The target was a ParE-like toxin of a type II ParDE toxin-antitoxin system from Bacteroidota.

Target sequence: MIVFDFELNYFEEVERDIDEAKLWYYEQSPDTDLEERFAKAIKEIILKIQKNPFIYSPIFKNIRIAHPKIFPYGVHFYIEEDIKQITIVAILHNKQDRTKLKKRL

Starting minibinder sequence: NEKLREKLKELFNFMYREYKENYPDEDPEKFKDALAAVFAFALDGANSEELEAIAAEKAVDADIMSMLTLAIALIRMFRHLAKREEEEQ

Folding the sequences together gives this model.
């Protein structure tokens, strides 16, 4: 297995993205640990990106997307291979998947 | 720079297509109008904070605002990469 030594960077809006998603899950299911499970899934997928970002094909030019397990969110990132950096750009929800999840809760 | 302007025009088309694919039951002209406003200001050099203000003013619903937020983030990415290319010249 190839493991890269890329450094992670984040756009400042990413913290807002995560906080908004966590709030949404709390509002849907306040008596469960769904919010915490979401946060863990995001941390896990970001670590997977860091270990091997190239397994995620570009969706448009330099931008790639990775999906955490079971949560309908995309972690958008790009790679600057020459300086060994990965920048997380946005963590956004697919509208259609969120609607389906809400019906199941 | 001319390379950046071309990338931004391609990004506009990509974002419009993505909206139509993700929201096939919605009228895409609402998004196109808001996206055009954001990109017009981006081509004039507006920064990310100014672009977010334009997006908030033009977005008629939360789904459009989410797509515009992504567009602005990608504009910032392309501006960063273009700047690095100029510095490496």
């Amino acid at each position: 297995m190839i493991v890269f030594d890329f450094e992670l960077n984040y756009f400042e809006e990413v913290e807002r993205d995560i906080d908004e998603a966590k709030l949404w899950y709390y509002e849907q299911s306040p008596d469960t640990d769904l919010e915490e499970r979401f946060a863990k899934a995001i941390k896990e997928i970001i670590l997977k990106i860091q270990k091997n970002p190239f397994i995620y094909s570009p969706i448009f030019k330099n931008i790639r997307i990775a999906h955490p397990k079971i949560f309908p969110y995309g972690v958008h990132f790009y790679i600057e291979e020459d300086i060994k950096q990965i920048t997380i750009v946005a963590i956004l929800h697919n509208k259609q998947d969120r609607t389906k999840l809400k019906k199941r809760l | 720079n001319e390379k950046l302007r071309e990338k931004l025009k391609e990004l506009f088309n990509f974002m419009y297509r993505e909206y139509k694919e993700n929201y096939p039951d919605e009228d895409p002209e609402k998004f196109k109008d808001a996206l055009a406003a954001v990109f017009a200001f981006a081509l004039d050099g507006a920064n990310s904070e100014e672009l977010e203000a334009i997006a908030a003013e033009k977005a008629v619903d939360a789904d459009i605002m989410s797509m515009l937020t992504l567009a602005i983030a990608l504009i910032r990415m392309f501006r960063h990469l273009a700047k690095r290319e100029e510095e490496e010249q």

All structures and binding outcomes described here were computed rather than measured.

## Variant 1: M77V and H80E

Introducing M77V and H80E into the starting binder sharply decreased its predicted affinity. In binder helix 4, Met77 had rested against target Asn62, Ile63 and Tyr78, while His80 touched that tyrosine and hydrogen-bonded to target Glu80. The variant could not be placed reliably. Valine suits helices poorly, and a glutamate might repel Glu80, but the two effects could not be separated.

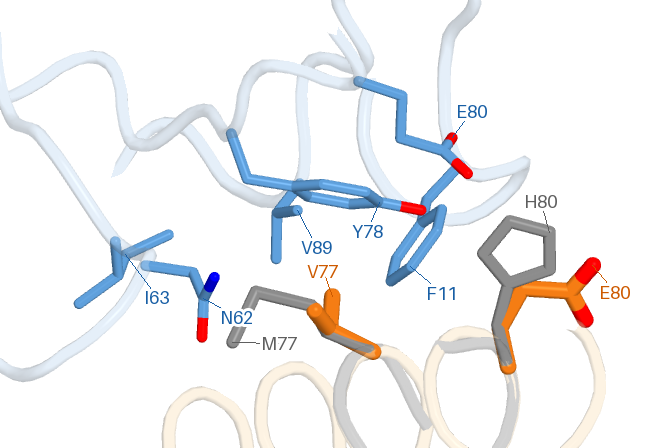
M77V and H80E overlaid on the earlier pose near target Ile63, Tyr78 and Glu80, with old side chains gray, new ones orange and target residues blue. In every panel, a dashed line is a polar contact in that particular model; the text goes by what most predictions agree on, which may be fewer bonds.

## Variant 2: M77R

Within the binder, the M77R change greatly lowered computed affinity. No dependable binding mode emerged. Methionine had lain against target Ile63 and Tyr78, so arginine probably brought a long, charged side chain into a largely nonpolar site.

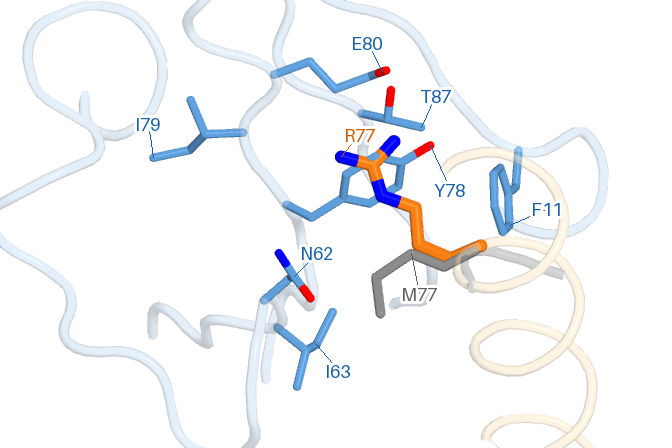
M77R superimposed on the earlier pose, among target Phe11, Asn62, Ile63 and Tyr78.

## Variant 3: Y23W

The computed verdict on Y23W was strongly detrimental. Tyr23, in a binder loop, had leaned on target Lys95, and with tryptophan the complex became uncertain. The larger ring may have fitted badly, although that modest contact hardly explained so large a loss.

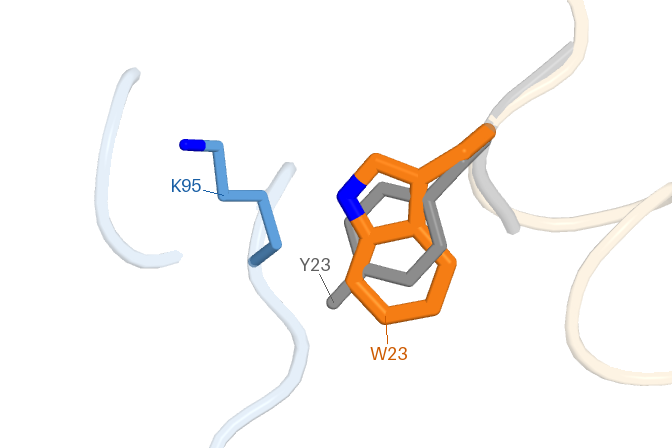
Y23W laid onto the earlier pose beside target Lys95.

## Variant 4: D63Q and R84Y

When D63Q and R84Y were introduced together, predicted binding was much weakened. Toward opposite ends of binder helix 4, Asp63 had paired with target Lys95, and Arg84 with target Glu80 and Asp82. The variant found no convincing pose. Removing complementary charges was a plausible cause, though neither replacement was tested alone.

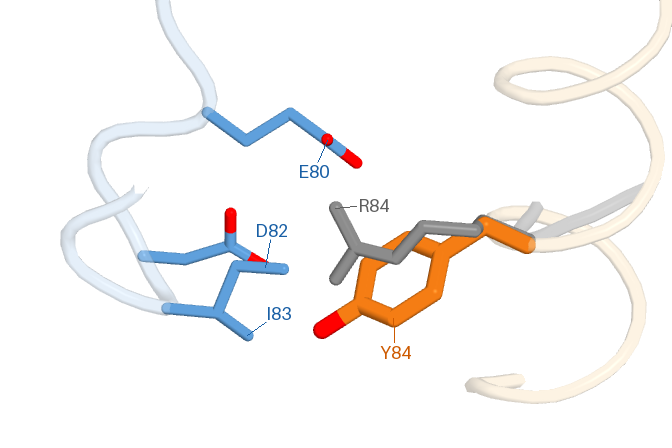
R84Y overlaid on the earlier pose, with target Glu80, Asp82 and Ile83.

## Variant 5: H80N

The H80N variant was predicted to bind far worse than the start, which remained the current lead. Its placement was unresolved. Asparagine can form hydrogen bonds, but it is shorter than histidine and has no ring, so it may have failed to reach target Glu80 or cover target Tyr78.

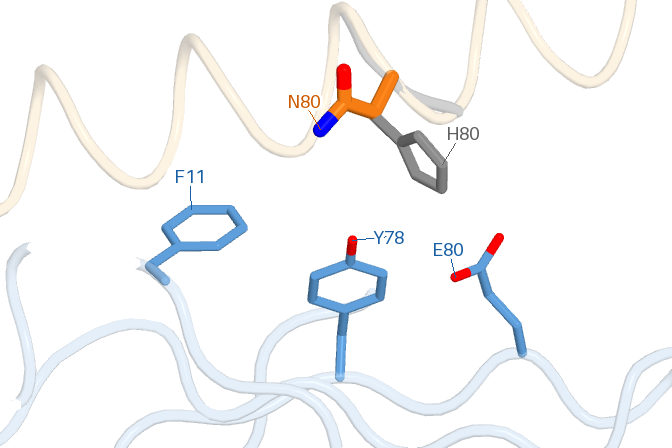
H80N on the earlier pose, near target Phe11, Tyr78 and Glu80.

## Variant 6: K7D

With K7D, the binder ranked far above the start in predicted binding. Lys7, in binder helix 1, had made no lasting contact, whereas aspartate formed a salt bridge with target Lys61. That lysine already paired with binder Glu10, so the charge reversal probably gave it a more welcoming, acidic neighbourhood. This variant became the current lead.

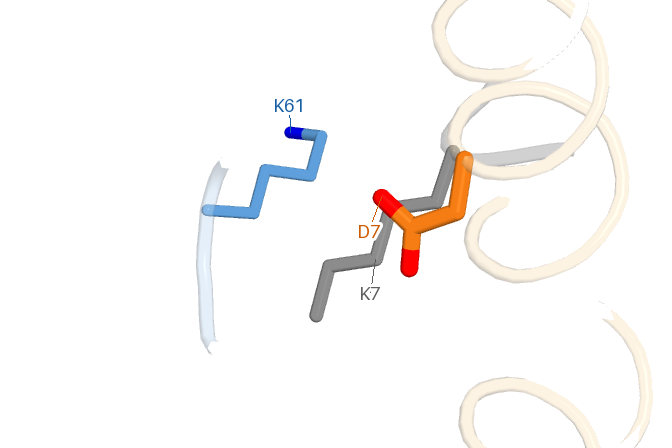
K7D beside target Lys61.

## Variant 7: F14Y and D63A

Introducing F14Y and D63A into the current lead greatly decreased its modelled affinity. Phe14, in binder helix 1, had sat against target Phe60, while binder Asp63 now only grazed target Lys95. No trustworthy pose remained. An added hydroxyl may have been costly to bury beside Phe60, but the alanine could also have contributed.

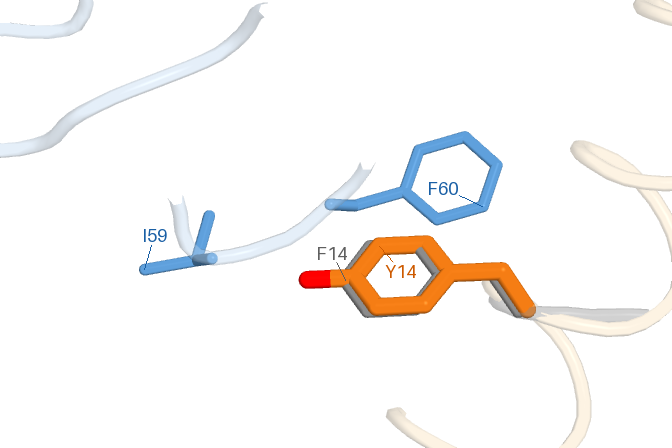
F14Y superimposed on the earlier pose, with target Ile59 and Phe60.

## Variant 8: M77Q

The M77Q change cut the binder's predicted affinity severely and left its position on the target uncertain. Glutamine is close to methionine in size, which suggested that the trouble lay in setting a polar amide against target Ile63 and Tyr78.

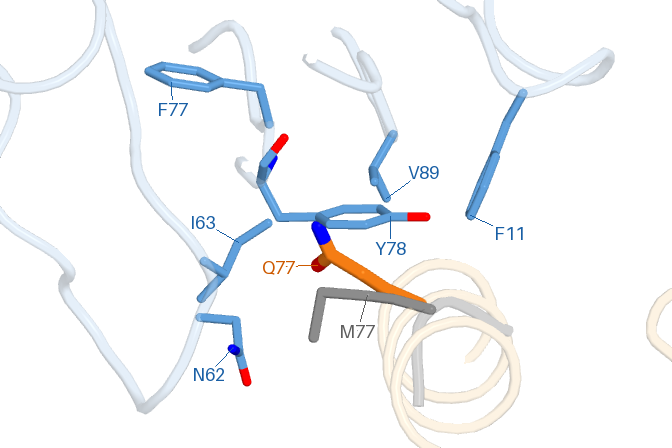
M77Q overlaid on the earlier pose, amid target Phe11, Ile63, Tyr78 and Val89.

## Variant 9: L81E

For L81E, the predicted effect was heavily detrimental. Leu81, in binder helix 4, had nestled against target Asn62, Tyr78 and Glu80, and the variant gave no reliable complex. Glutamate presumably sacrificed nonpolar packing while bringing a negative charge close to Glu80.

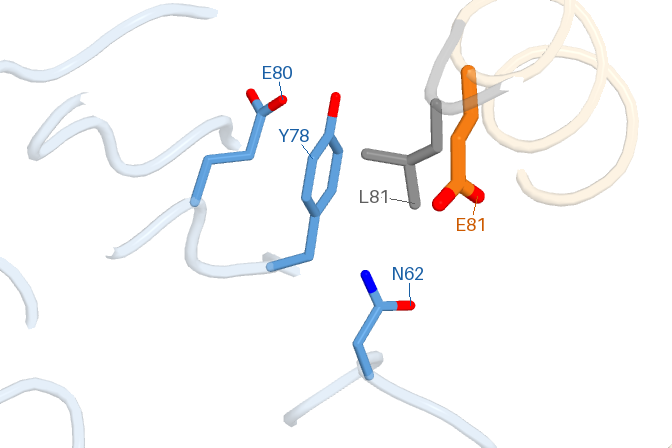
L81E with target Asn62, Tyr78 and Glu80.

## Variant 10: E10R

When E10R was introduced into the current lead, computed binding was greatly weakened. Binder Glu10 had lain along target Phe60 and Lys61, forming a salt bridge with the lysine. Arginine lost those contacts and put a positive charge near Lys61, and the binder shifted. Together with K7D, this suggested that Lys61 favored acidic partners.

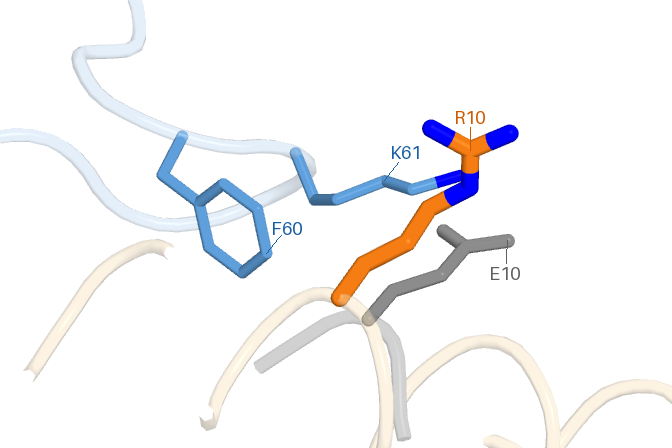
E10R next to target Phe60 and Lys61.

## Variant 11: M77A

The M77A variant was predicted to bind better, and it became the current lead. Alanine gave up methionine's contacts with target Asn62 and Ile63, kept Tyr78, and met Phe11 and Val89. Elsewhere, binder Phe14 reached target Ile59, and binder Arg76 settled against target Glu13, though also near the like charge of target Arg16. Binder His80 lost its hold on target Tyr78 and Glu80.

A small, nonpolar residue that favors helices may have let helix 4 seat more snugly. That reading also fitted the losses with polar glutamine, charged arginine and valine, which branches close to the backbone.

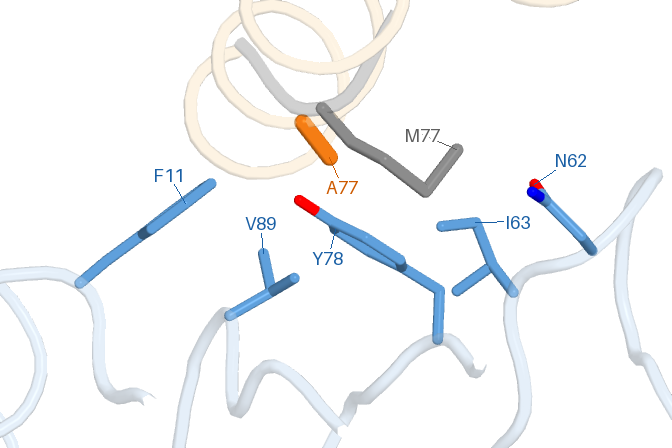
M77A among target Phe11, Asn62, Ile63, Tyr78 and Val89.

## Variant 12: L11K and M67E

With L11K and M67E, the binder fell far below the current lead in predicted binding. Leu11, in binder helix 1, had touched target Phe60, whereas Met67 in helix 4 had no consistent partner. The variant lacked a credible pose. Lysine might have disrupted the nonpolar cover over Phe60, but its share of the loss was unknown.

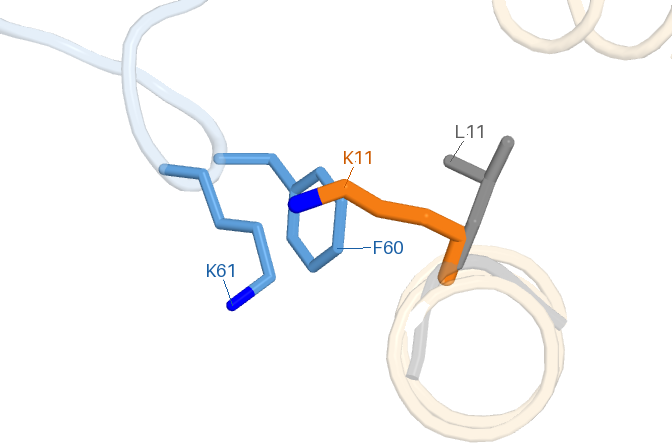
L11K laid onto the earlier pose near target Phe60 and Lys61.

## Variant 13: R84E

Introducing R84E into the binder decreased its expected affinity. Arginine had formed salt bridges with target Glu80 and Asp82 and rested against target Ile83. Glutamate lost all of this and sat near Glu80, probably turning attraction into repulsion.

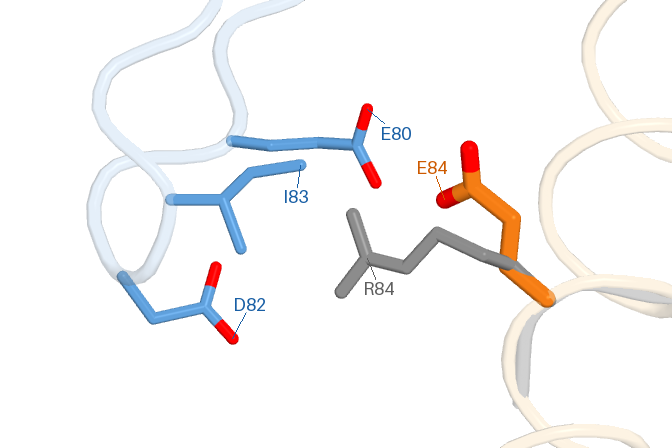
R84E alongside target Glu80, Asp82 and Ile83.

## Variant 14: L70T

Within binder helix 4, the L70T change left predicted affinity about the same and was not carried forward. Leucine had touched target His76 and Leu92. Threonine kept only Leu92, and neighbouring binder Thr69 lost its own contact with that residue. The full bulk of leucine appeared dispensable here.

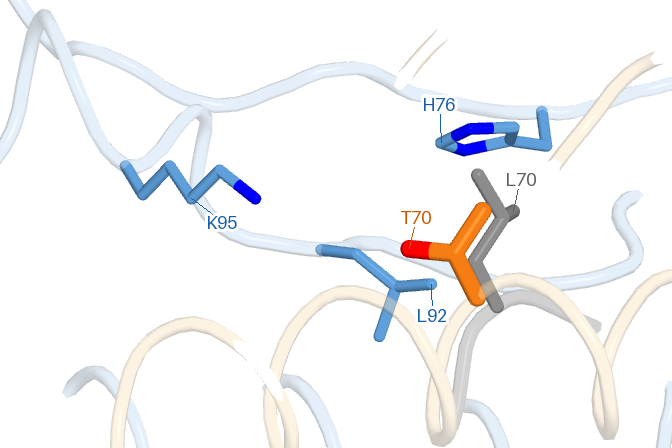
L70T with target His76, Leu92 and Lys95.

## Variant 15: E10L and N22Y

The computed verdict on E10L with N22Y was strongly detrimental. Binder Leu10 still touched target Phe60 but lost the packing and salt bridge with target Lys61. Further along binder helix 1, Asn22 had only brushed target Lys95, Gln96 and Thr99, while tyrosine lay against Lys95. Given E10R, the missing salt bridge was the likelier cause, though this pair could not establish it.

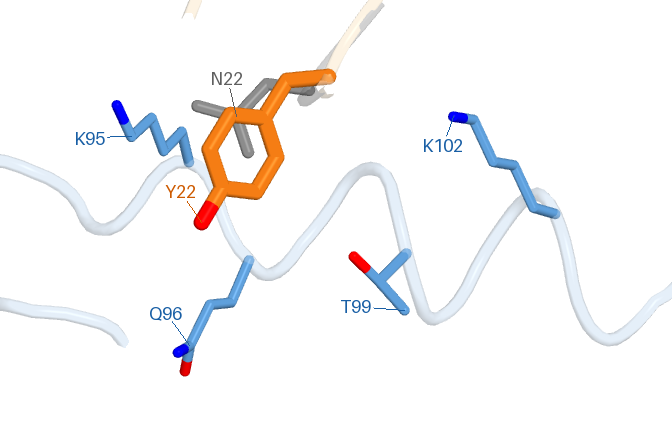
N22Y near target Lys95, Gln96, Thr99 and Lys102.

## Variant 16: F41A and L74W

When F41A and L74W were introduced, predicted binding improved, and both joined the current lead. In binder helix 4, Leu74 had reached only target Ile63. Tryptophan spread across target Ile59, Phe60, Ile63 and His76 and hydrogen-bonded to the histidine. Some packing was lost elsewhere, including binder Phe14 against target Ile59 and binder Phe78 against target Ile63.

Position 41, in binder helix 2, had no persistent target contact before or after. The broad indole ring was therefore the more plausible source of the gain, although no variant separated the two replacements.

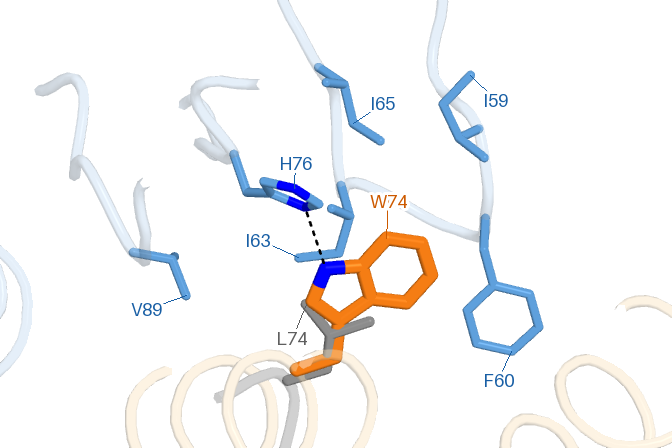
L74W among target Ile59, Phe60, Ile63 and His76.

## Variant 17: W74V and F78L

The variant with W74V and F78L was predicted to bind worse than the current lead. Binder Val74 retained only target Phe60, losing the wider packing and the hydrogen bond. Binder Leu78 also kept Phe60 but lost phenylalanine's contact with target Lys61. The smaller side chains probably left this surface underfilled, and contacts gained elsewhere, such as binder Tyr23 with target Lys95, did not compensate.

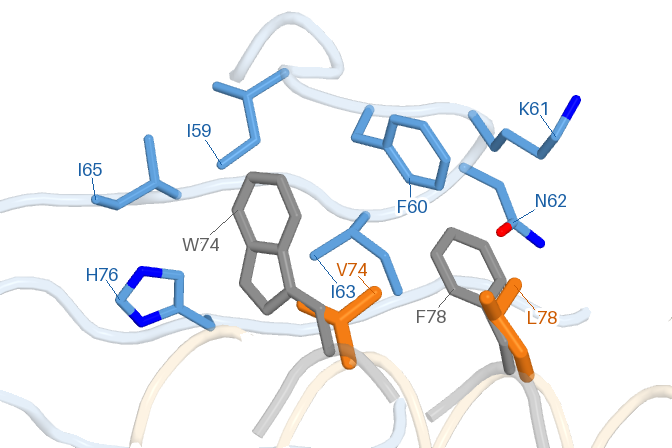
W74V and F78L with target Ile59, Phe60, Lys61, Ile63 and His76.

## Variant 18: R84P

With R84P, the binder ranked far below the current lead in computed affinity. Proline kept none of arginine's contacts with target Glu80, Asp82 and Ile83, and the pose moved. Besides removing the charge, it probably distorted helix 4, since proline cannot donate a backbone hydrogen bond.

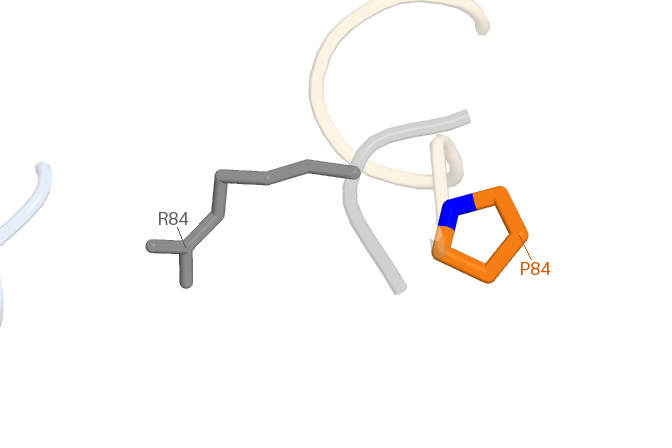
R84P with the old binder laid onto the new pose and no target residue close enough to draw.

## Variant 19: E88K

Introducing E88K left predicted affinity essentially unchanged, and it was not retained. At the end of binder helix 4, Glu88 had sat near the like charge of target Asp82. Lysine formed a salt bridge there, but binder Arg84 lost its own bridge to Asp82, so the exchange may have cancelled out.

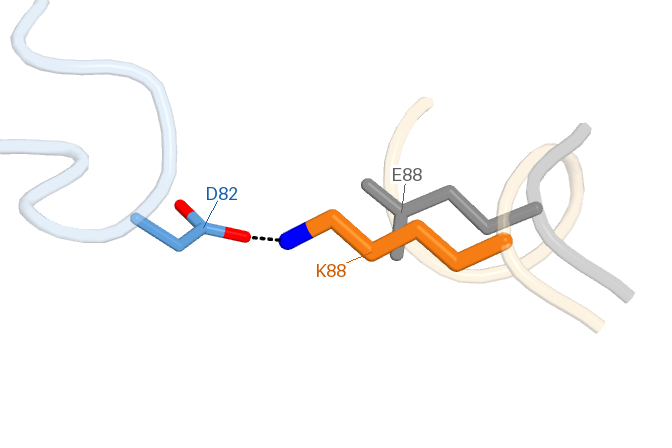
E88K beside target Asp82.

## What the target wants from a binder

The best design carried K7D, F41A, L74W and M77A. It had a confidently modelled interface and was predicted to bind far better than the start.

Final sequence: NEKLREDLKELFNFMYREYKENYPDEDPEKFKDALAAVFAAALDGANSEELEAIAAEKAVDADIMSMLTLAIAWIRAFRHLAKREEEEQ

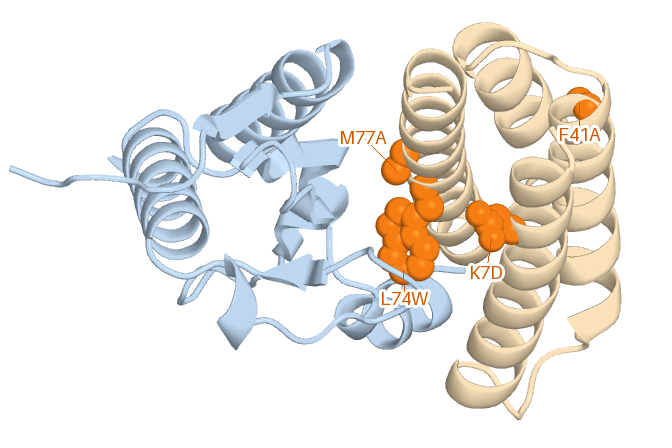
The whole final complex, with the target pale blue, the binder pale orange and side chains that differ from the start as orange spheres.

Binder helices 1 and 4 carried most of the interface. On helix 1, the predictions favored acidic residues at positions 7 and 10 facing target Lys61, with nonpolar Leu11 and Phe14 against target Phe60. On helix 4, they favored large aromatics at 74 and 78, alanine at 77, leucine at 81, and arginine at 84 facing target Glu80 and Asp82. Support for binder positions 11, 14, 74 and 78 came only from paired replacements. Binder His80 and Tyr23 outperformed the alternatives tried, while position 70 tolerated threonine and 88 tolerated lysine.

The predictions disfavored a positive charge beside target Lys61, a negative charge beside target Glu80, polar or charged residues (and possibly valine) at binder position 77, and proline at binder position 84.